A minibinder against a family IA HAD hydrolase

A methionine projects from a helix of the target, HAD hydrolase, family IA, variant 3, and lends its flexible, nonpolar side chain to a patch of leucine, isoleucine, valine and phenylalanine. The patch extends onto neighboring strands and is bordered by glutamates and lysines. The binder set against it is a helical protein of 63 residues. All structures here are predicted, and each verdict on binding is computed from them rather than measured.

Target sequence: MSLKNKLAIFDLDGTLFDTKDVNYNAYQNAIRMAKIDVKIDYDDFCKLYNGKNYREFLPKVIPNISEEQLKKIHNFKKNIYQEYLDKAKKNELLFLMIEEIKEKFYISIVTNASKKNVEDILEKFSVKNLFDLLITQEDVENPKPSAEGFLKAMNYFNISKENTIIFEDSEIGIQAADKVEANYVKVYGYN

Starting binder: QPKGPTITPEEFRRLKSLDARRIHIRLMAVSKANPDAPEFLNAVFLELAAKITRMLQADADAQ

This is the structural model for those sequences.
Amino acid sequence: MSLKNKLAIFDLDGTLFDTKDVNYNAYQNAIRMAKIDVKIDYDDFCKLYNGKNYREFLPKVIPNISEEQLKKIHNFKKNIYQEYLDKAKKNELLFLMIEEIKEKFYISIVTNASKKNVEDILEKFSVKNLFDLLITQEDVENPKPSAEGFLKAMNYFNISKENTIIFEDSEIGIQAADKVEANYVKVYGYN
Amino acid sequence: QPKGPTITPEEFRRLKSLDARRIHIRLMAVSKANPDAPEFLNAVFLELAAKITRMLQADADAQ
């Protein structure tokens, strides 16, 4: 059986795309739609919250948020995300690298983002067909900094840590990569 | 001896893996074809390319 023996795993937010203005505006508008009078500090969002799971992020900016409010904001944000995709910037060089290595590497995304939002941005930029596996928020019980998503991708392809390289921009993503002891590279410039 | 952040011409000449050599050549062509890319992104790209190339070379070293 002719199988690839290498795996490249990419984070989405801050790695494949600069999404901080997409997510910031989508969340800020989702909070307004939920009738909550809170403004997210932009610098805090960019430094601390972009790419985090909504259950870890929202309680930090909306104290005493109810489960009902949390689910509403999450669903509003998922549904309006695509309206802000013109604010995204594609990491063109990294996508060109993917095109060159995909003959020898399985290509996967592991992200704390929702499946809908991952598909929205991949379709916007016509790059969905480059990825052999998407592991999103819905596919894991424990988001990053848990290693669960990376291990799920490695197990799916039956590829060992020595043959896996992880592309990440964030501290929580690098902590997750460290736990699996895979090769990793910190991507600069889009976070 | 620790390896640098990029593949030097000397290191390239020592690559035994055909896959490593081919992928390195292709990735260098990508960098050359995109001279308008921000300098920091190109630097990151070259470091990524070196790690990819060395992972492919490691298969040849392990046989």

At the start, the target's Met97 is surrounded by Leu27 from the binder's second helix and by Phe45, Leu48 and Ile52 from its third. Farther out, the binder's Asp19, Arg26 and Asp59 form salt bridges with the target's Lys104, Glu103 and Lys6, respectively. Each round alters the working design, meaning the best binder so far, and is judged against it.

The first round puts glycine in place of Phe40, in the third helix, and the modelled interaction gets stronger. The phenylalanine ring rests against Gly189 in a target loop, whereas glycine only grazes the neighboring Tyr188. Elsewhere, the binder's Ile23 gains contact with target Lys104, and its Met55 with target Phe105 and Asn183, while its Ala37 and Lys51 lose some packing. Removing the ring may let the helices settle differently. The change is kept.

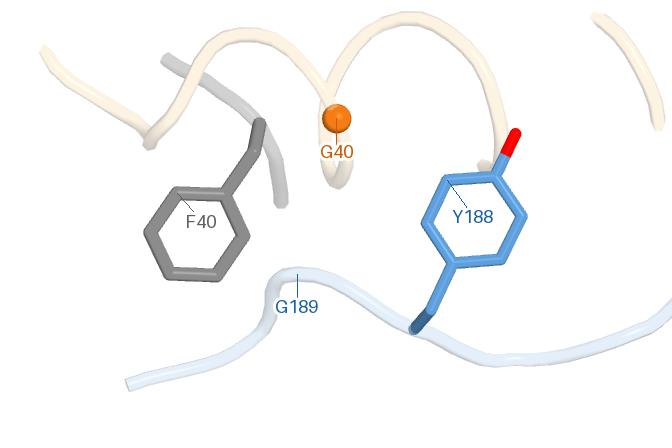
Glycine in place of Phe40, with the old side chain in gray, the new residue in orange and the target's Tyr188 and Gly189 in blue. In every panel, a dashed line is a polar contact in that particular model; some don't hold up in repeat predictions, and the text doesn't count them.

With tyrosine in place of Arg22, in the second helix, the design is expected to be a much weaker binder. Arginine pairs with the target's Glu103, despite the like charge of Lys104 nearby; tyrosine finds no lasting partner. The binder's Ile23 and Val44 also lose their hold on target Lys104 and Val187. A neutral ring probably suits this charged border poorly, and Arg22 stays.

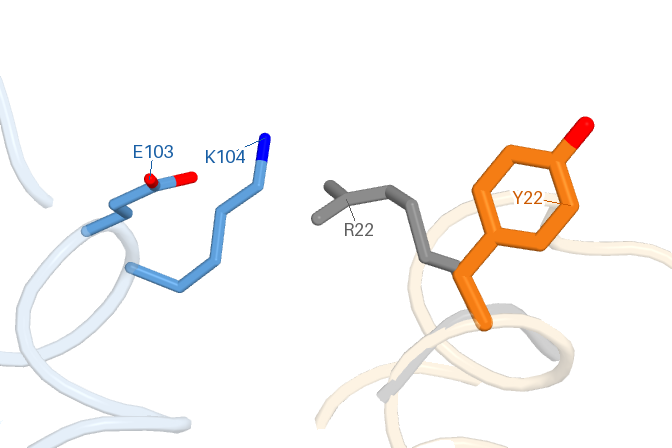
Tyrosine in place of Arg22, shown with the target's Glu103 and Lys104.

Leucine in place of Ser31, farther along that helix, outperforms the working design in silico. Serine has no consistent contact, while leucine just reaches the target's Leu93. A nonpolar neighbor plausibly suits Leu93, though so light a touch is only a partial explanation. The binder's Arg22 loses its salt bridge here too, so that loss alone is unlikely to explain the previous round. Leu31 joins Gly40 in the working design.

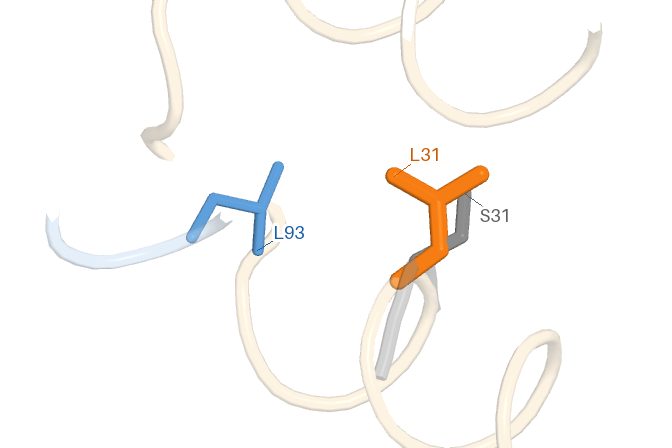
Leucine in place of Ser31, beside the target's Leu93.

Proline in place of Phe45, within the third helix, makes the modelled interaction weaker. Phenylalanine spans the target's Leu93 and Met97, but proline reaches only Leu93, and the binder's Ile52 also parts from Met97. The likely cost is poorer cover of the methionine, perhaps compounded by proline's inability to donate a helical hydrogen bond. The change is dropped.

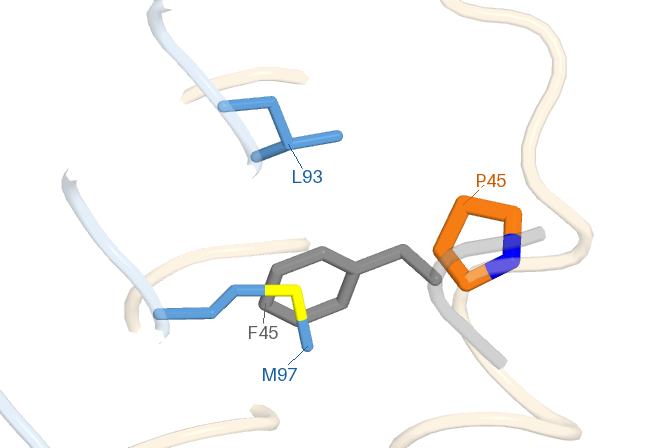
Proline in place of Phe45, with the target's Leu93 and Met97.

Aspartate in place of Glu47, also in the third helix, leaves predicted binding about the same. Glutamate lies against Val185 on a target strand, and the shorter acid keeps the charge while scarcely reaching it. That packing seems to contribute little. The working design retains Glu47.

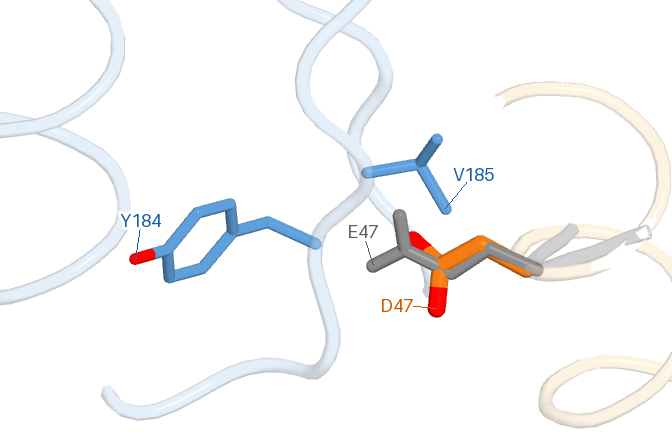
Aspartate in place of Glu47, near the target's Tyr184 and Val185.

The sixth round combines lysine in place of Ile23 with phenylalanine in place of Glu47, and the pair underperforms by a wide margin in silico. Isoleucine, on the second helix, skims the target's Glu100, Ile101 and Glu103; lysine lies along Glu100 and hydrogen-bonds to its backbone. Phenylalanine meets target Val185, as glutamate does. Meanwhile the binder's Arg26 switches its salt bridge from Glu103 to Glu100, and its Lys51 loses a hydrogen bond to the backbone of target Tyr184. The round cannot apportion the damage, and neither change is kept.

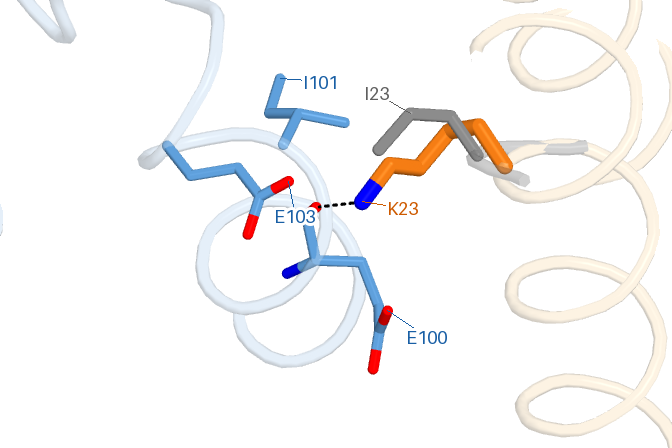
Lysine in place of Ile23, with the target's Glu100, Ile101 and Glu103.

Tyrosine in place of Leu48, midway along the third helix, performs on a par with the working design in silico. Leucine touches the target's Met97, Phe167 and Val185, and the larger ring adds Leu94 and Val187. The binder's Ile52, however, trades target Met97 for Ile165. The extra bulk may redistribute packing without improving it, and the change is set aside.

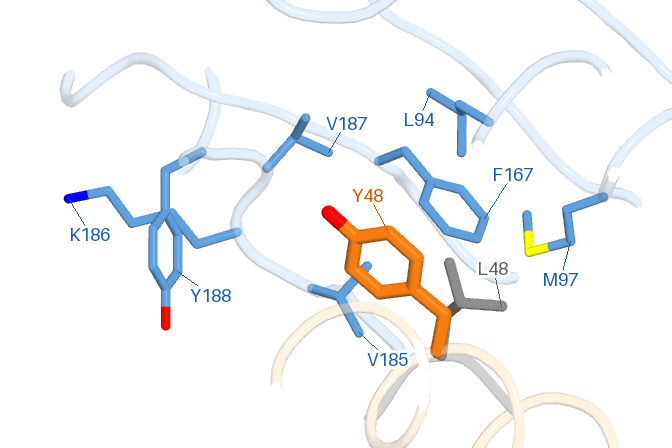
Tyrosine in place of Leu48, among the target's Leu94, Met97, Phe167, Val185 and Val187.

Histidine in place of Arg26 comes together with tyrosine in place of Leu27, both in the second helix, and the modelled interaction gets much weaker. Histidine still meets the target's Glu100 but lacks arginine's salt bridge to Glu103. Tyrosine keeps leucine's contact with target Met97 and loses that with Glu100. The binder's Val30 and Phe45 also separate from Glu100 and Met97, respectively. Lost charge, crowding by the tyrosine ring or both could be responsible. Both changes are discarded.

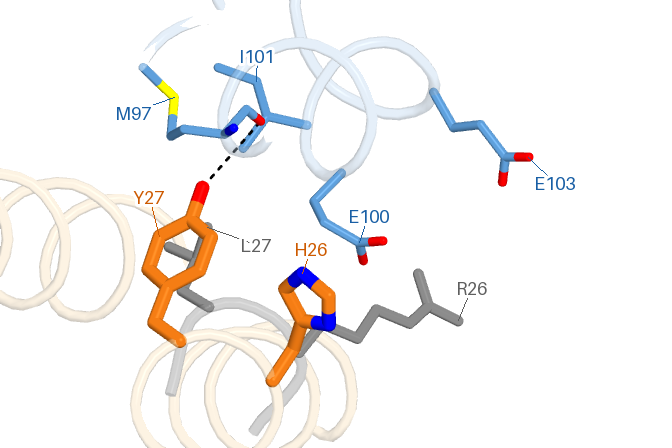
Histidine in place of Arg26 and tyrosine in place of Leu27, with the target's Met97, Glu100, Ile101 and Glu103.

Serine in place of Ala37, in the loop between the two contacting helices, makes no appreciable difference to predicted binding. Either small residue merely brushes the target's Leu93, and the added hydroxyl gains no evident partner. Ala37 remains.

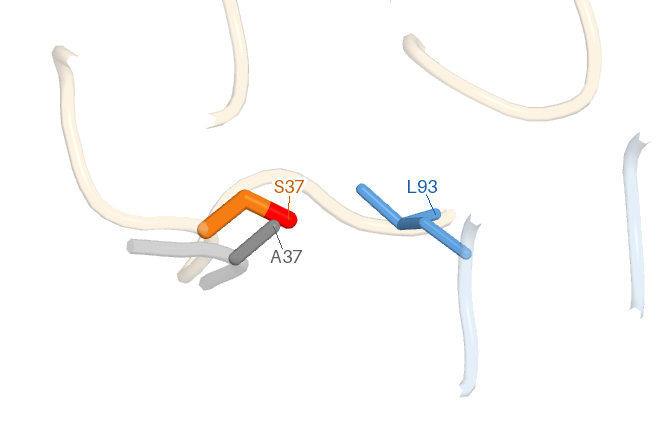
Serine in place of Ala37, near the target's Leu93.

The design with alanine in place of Lys51, in the third helix, is expected to be a weaker binder. Lysine reaches a target strand and hydrogen-bonds to the backbone of Tyr184; alanine offers only a methyl group against Val185. Despite some new contacts nearby, the binder's Met55 loses target Asn183 and its Asp59 loses a hydrogen bond to target Asn5. The long side chain may help seat this end of the helix, and it is retained.

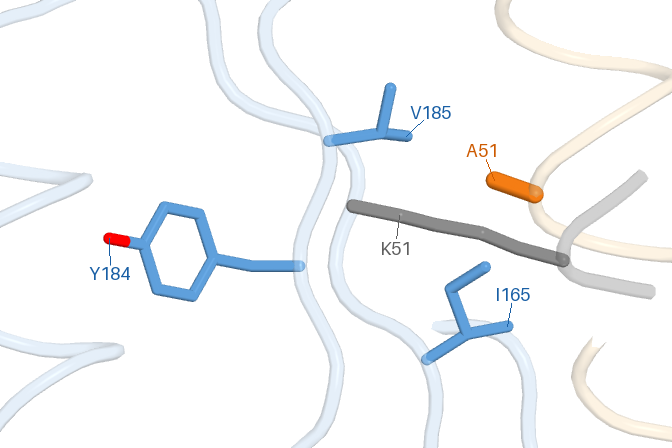
Alanine in place of Lys51, with the target's Ile165, Tyr184 and Val185.

Arginine in place of Phe45 underperforms severely in silico. Like proline, it keeps the contact with target Leu93 but gives up Met97, and the binder's Ile52 again loses Met97 as well. Since arginine is comfortable in helices, the shared result points toward the missing nonpolar ring, with a charge in oily surroundings as a probable further penalty. Phe45 stays.

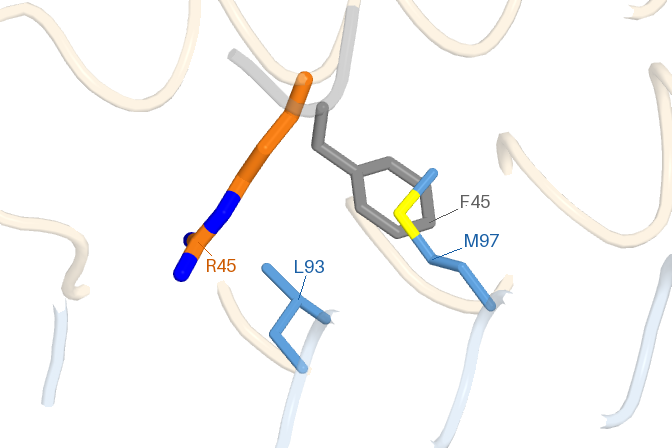
Arginine in place of Phe45, with the target's Leu93 and Met97.

With threonine in place of Asp59, toward the end of the third helix, the modelled interaction gets weaker. Aspartate forms a hydrogen bond with the target's Asn5 and a salt bridge with Lys6, while threonine only hydrogen-bonds to Lys6. No other contacts shift, which suggests that a neutral hydroxyl is a poor substitute for the carboxylate. The change is rejected.

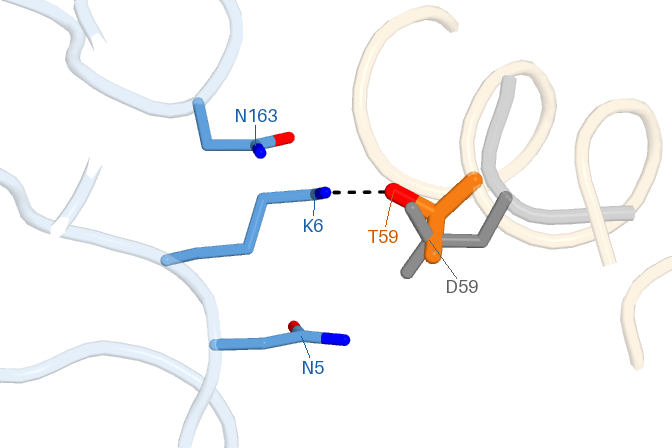
Threonine in place of Asp59, with the target's Asn5, Lys6 and Asn163.

Valine in place of Ala43, early in the third helix, is expected to bind about as well as the working design. Both residues sit at the fringe of the target's Tyr188, where the added carbons apparently find little to cover. Alanine is kept.

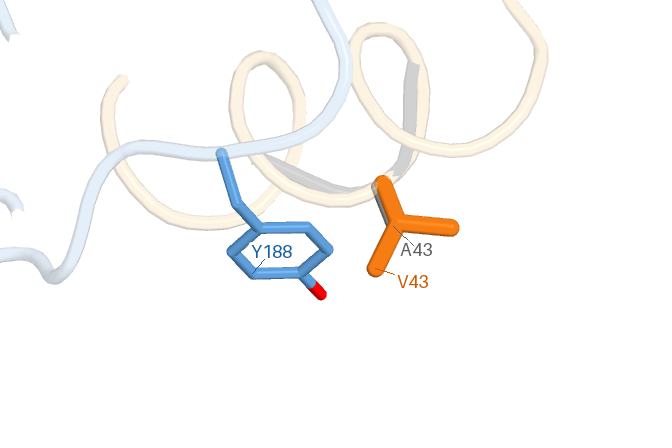
Valine in place of Ala43, beside the target's Tyr188.

Tryptophan in place of Glu47 makes the modelled interaction far weaker. The indole lies against target Val185, as glutamate does, but the binder's Lys51 loses its bond to target Tyr184 and its Ile52 leaves target Met97. A broad, rigid ring here may disturb its neighbors, a reading consistent with the paired change that included phenylalanine. The working design is unaltered.

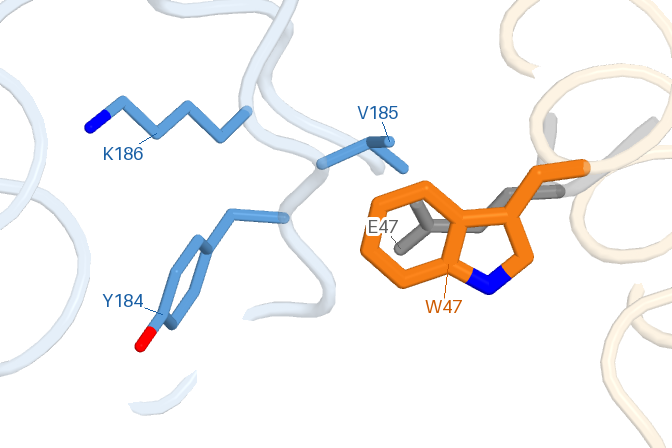
Tryptophan in place of Glu47, with the target's Tyr184, Val185 and Lys186.

The next round pairs proline in place of Leu18 with glycine in place of Leu48, and the result outperforms the working design in silico. Position 18, in the second helix, has no regular target contact with either residue. At position 48, leucine's packing against target Met97, Phe167 and Val185 dwindles to glancing contact. Yet the second helix engages more fully: Arg22 regains target Glu103, Leu27 reaches target Ile101, and Leu31 settles onto target Leu93 as the binder's Leu41 leaves it. The helices may have shifted, but neither change can be credited alone. Both are carried forward.

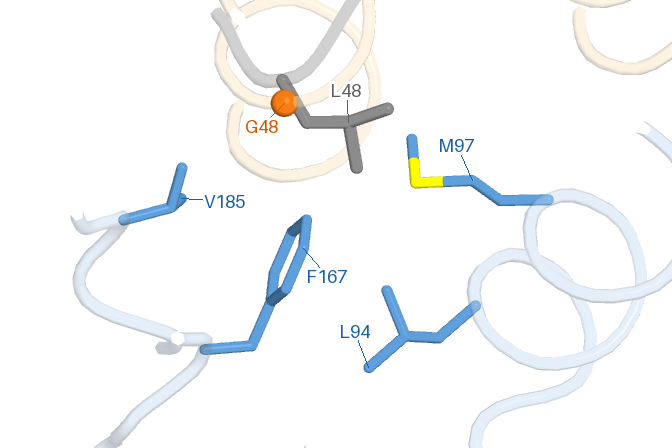
Glycine in place of Leu48, with the target's Leu94, Met97, Phe167 and Val185.

Arginine in place of Glu47 leaves the modelled interaction essentially level. The side chain exchanges target Val185 for packing and a hydrogen bond with Tyr188. The binder's Lys51 loses its backbone bond but now lies against target Tyr184 and Val185, so that bond seems replaceable by other contacts. The change is not adopted.

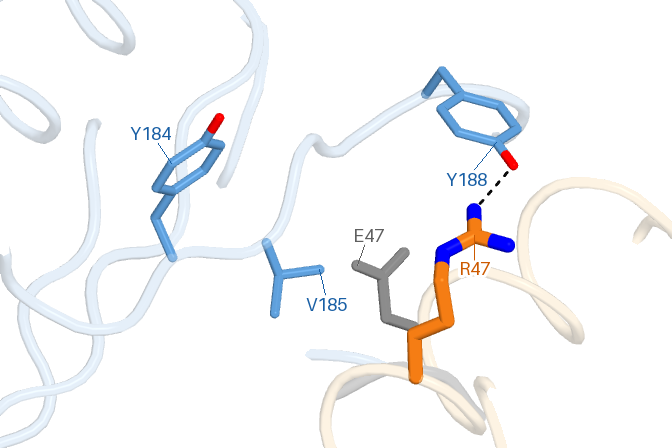
Arginine in place of Glu47, with the target's Tyr184, Val185 and Tyr188.

Methionine in place of Arg26, together with alanine in place of Glu47, roughly matches the working design in silico. Methionine preserves the packing against target Glu100 without the salt bridge to Glu103. Alanine hardly reaches target Val185, and the binder's Lys51 again swaps its hydrogen bond for packing. Unless the two changes offset each other, the charge at position 26 is dispensable in this design. Neither is kept.

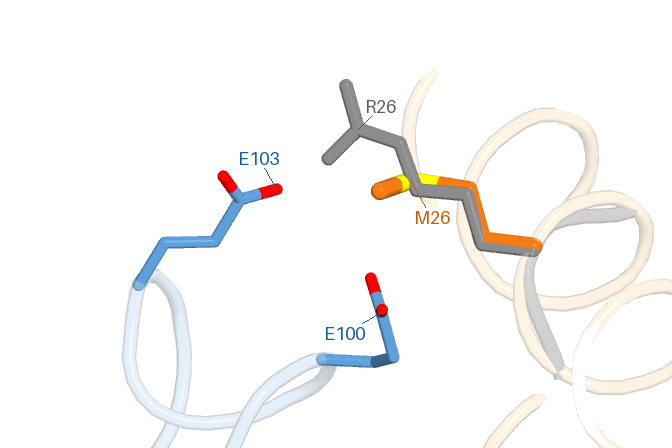
Methionine in place of Arg26, with the target's Glu100 and Glu103.

The best design overall comes from the fifteenth round and carries Pro18, Leu31, Gly40 and Gly48. It is expected to be a much stronger binder than the start, and its interface is predicted with confidence.

Final binder: QPKGPTITPEEFRRLKSPDARRIHIRLMAVLKANPDAPEGLNAVFLEGAAKITRMLQADADAQ

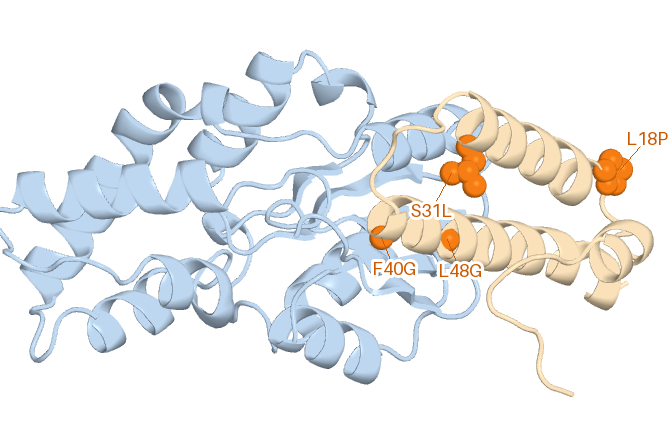
The whole final complex, with the target in pale blue, the binder in pale orange and the side chains that differ from the start as orange spheres.

The predictions favor a binder that covers the target's Met97 and its nonpolar neighbors with Leu27, Phe45 and Ile52, and extends toward target Leu93 with Leu31. Phe45 and Leu31 have direct support from single changes. The case for Leu27 and Ile52 rests mainly on their contacts, as does that for the binder's Met55 and Leu56 near target Phe105. Around this center, the models prefer arginine at position 22 near target Glu103, a long lysine at 51 reaching toward target Tyr184, and aspartate at 59 facing target Asn5 and Lys6.

More bulk is not reliably favored. Glycine does better than phenylalanine at binder position 40, and at 48 tyrosine adds nothing, while glycine is favored in company with Pro18. Positions 37 and 43 tolerate the modest changes tried, and 47 accepts either charge. The predictions argue against proline or arginine at 45, tyrosine at 22, alanine at 51, threonine at 59 and a large aromatic ring at 47, as well as the pairings of Lys23 with Phe47 and His26 with Tyr27.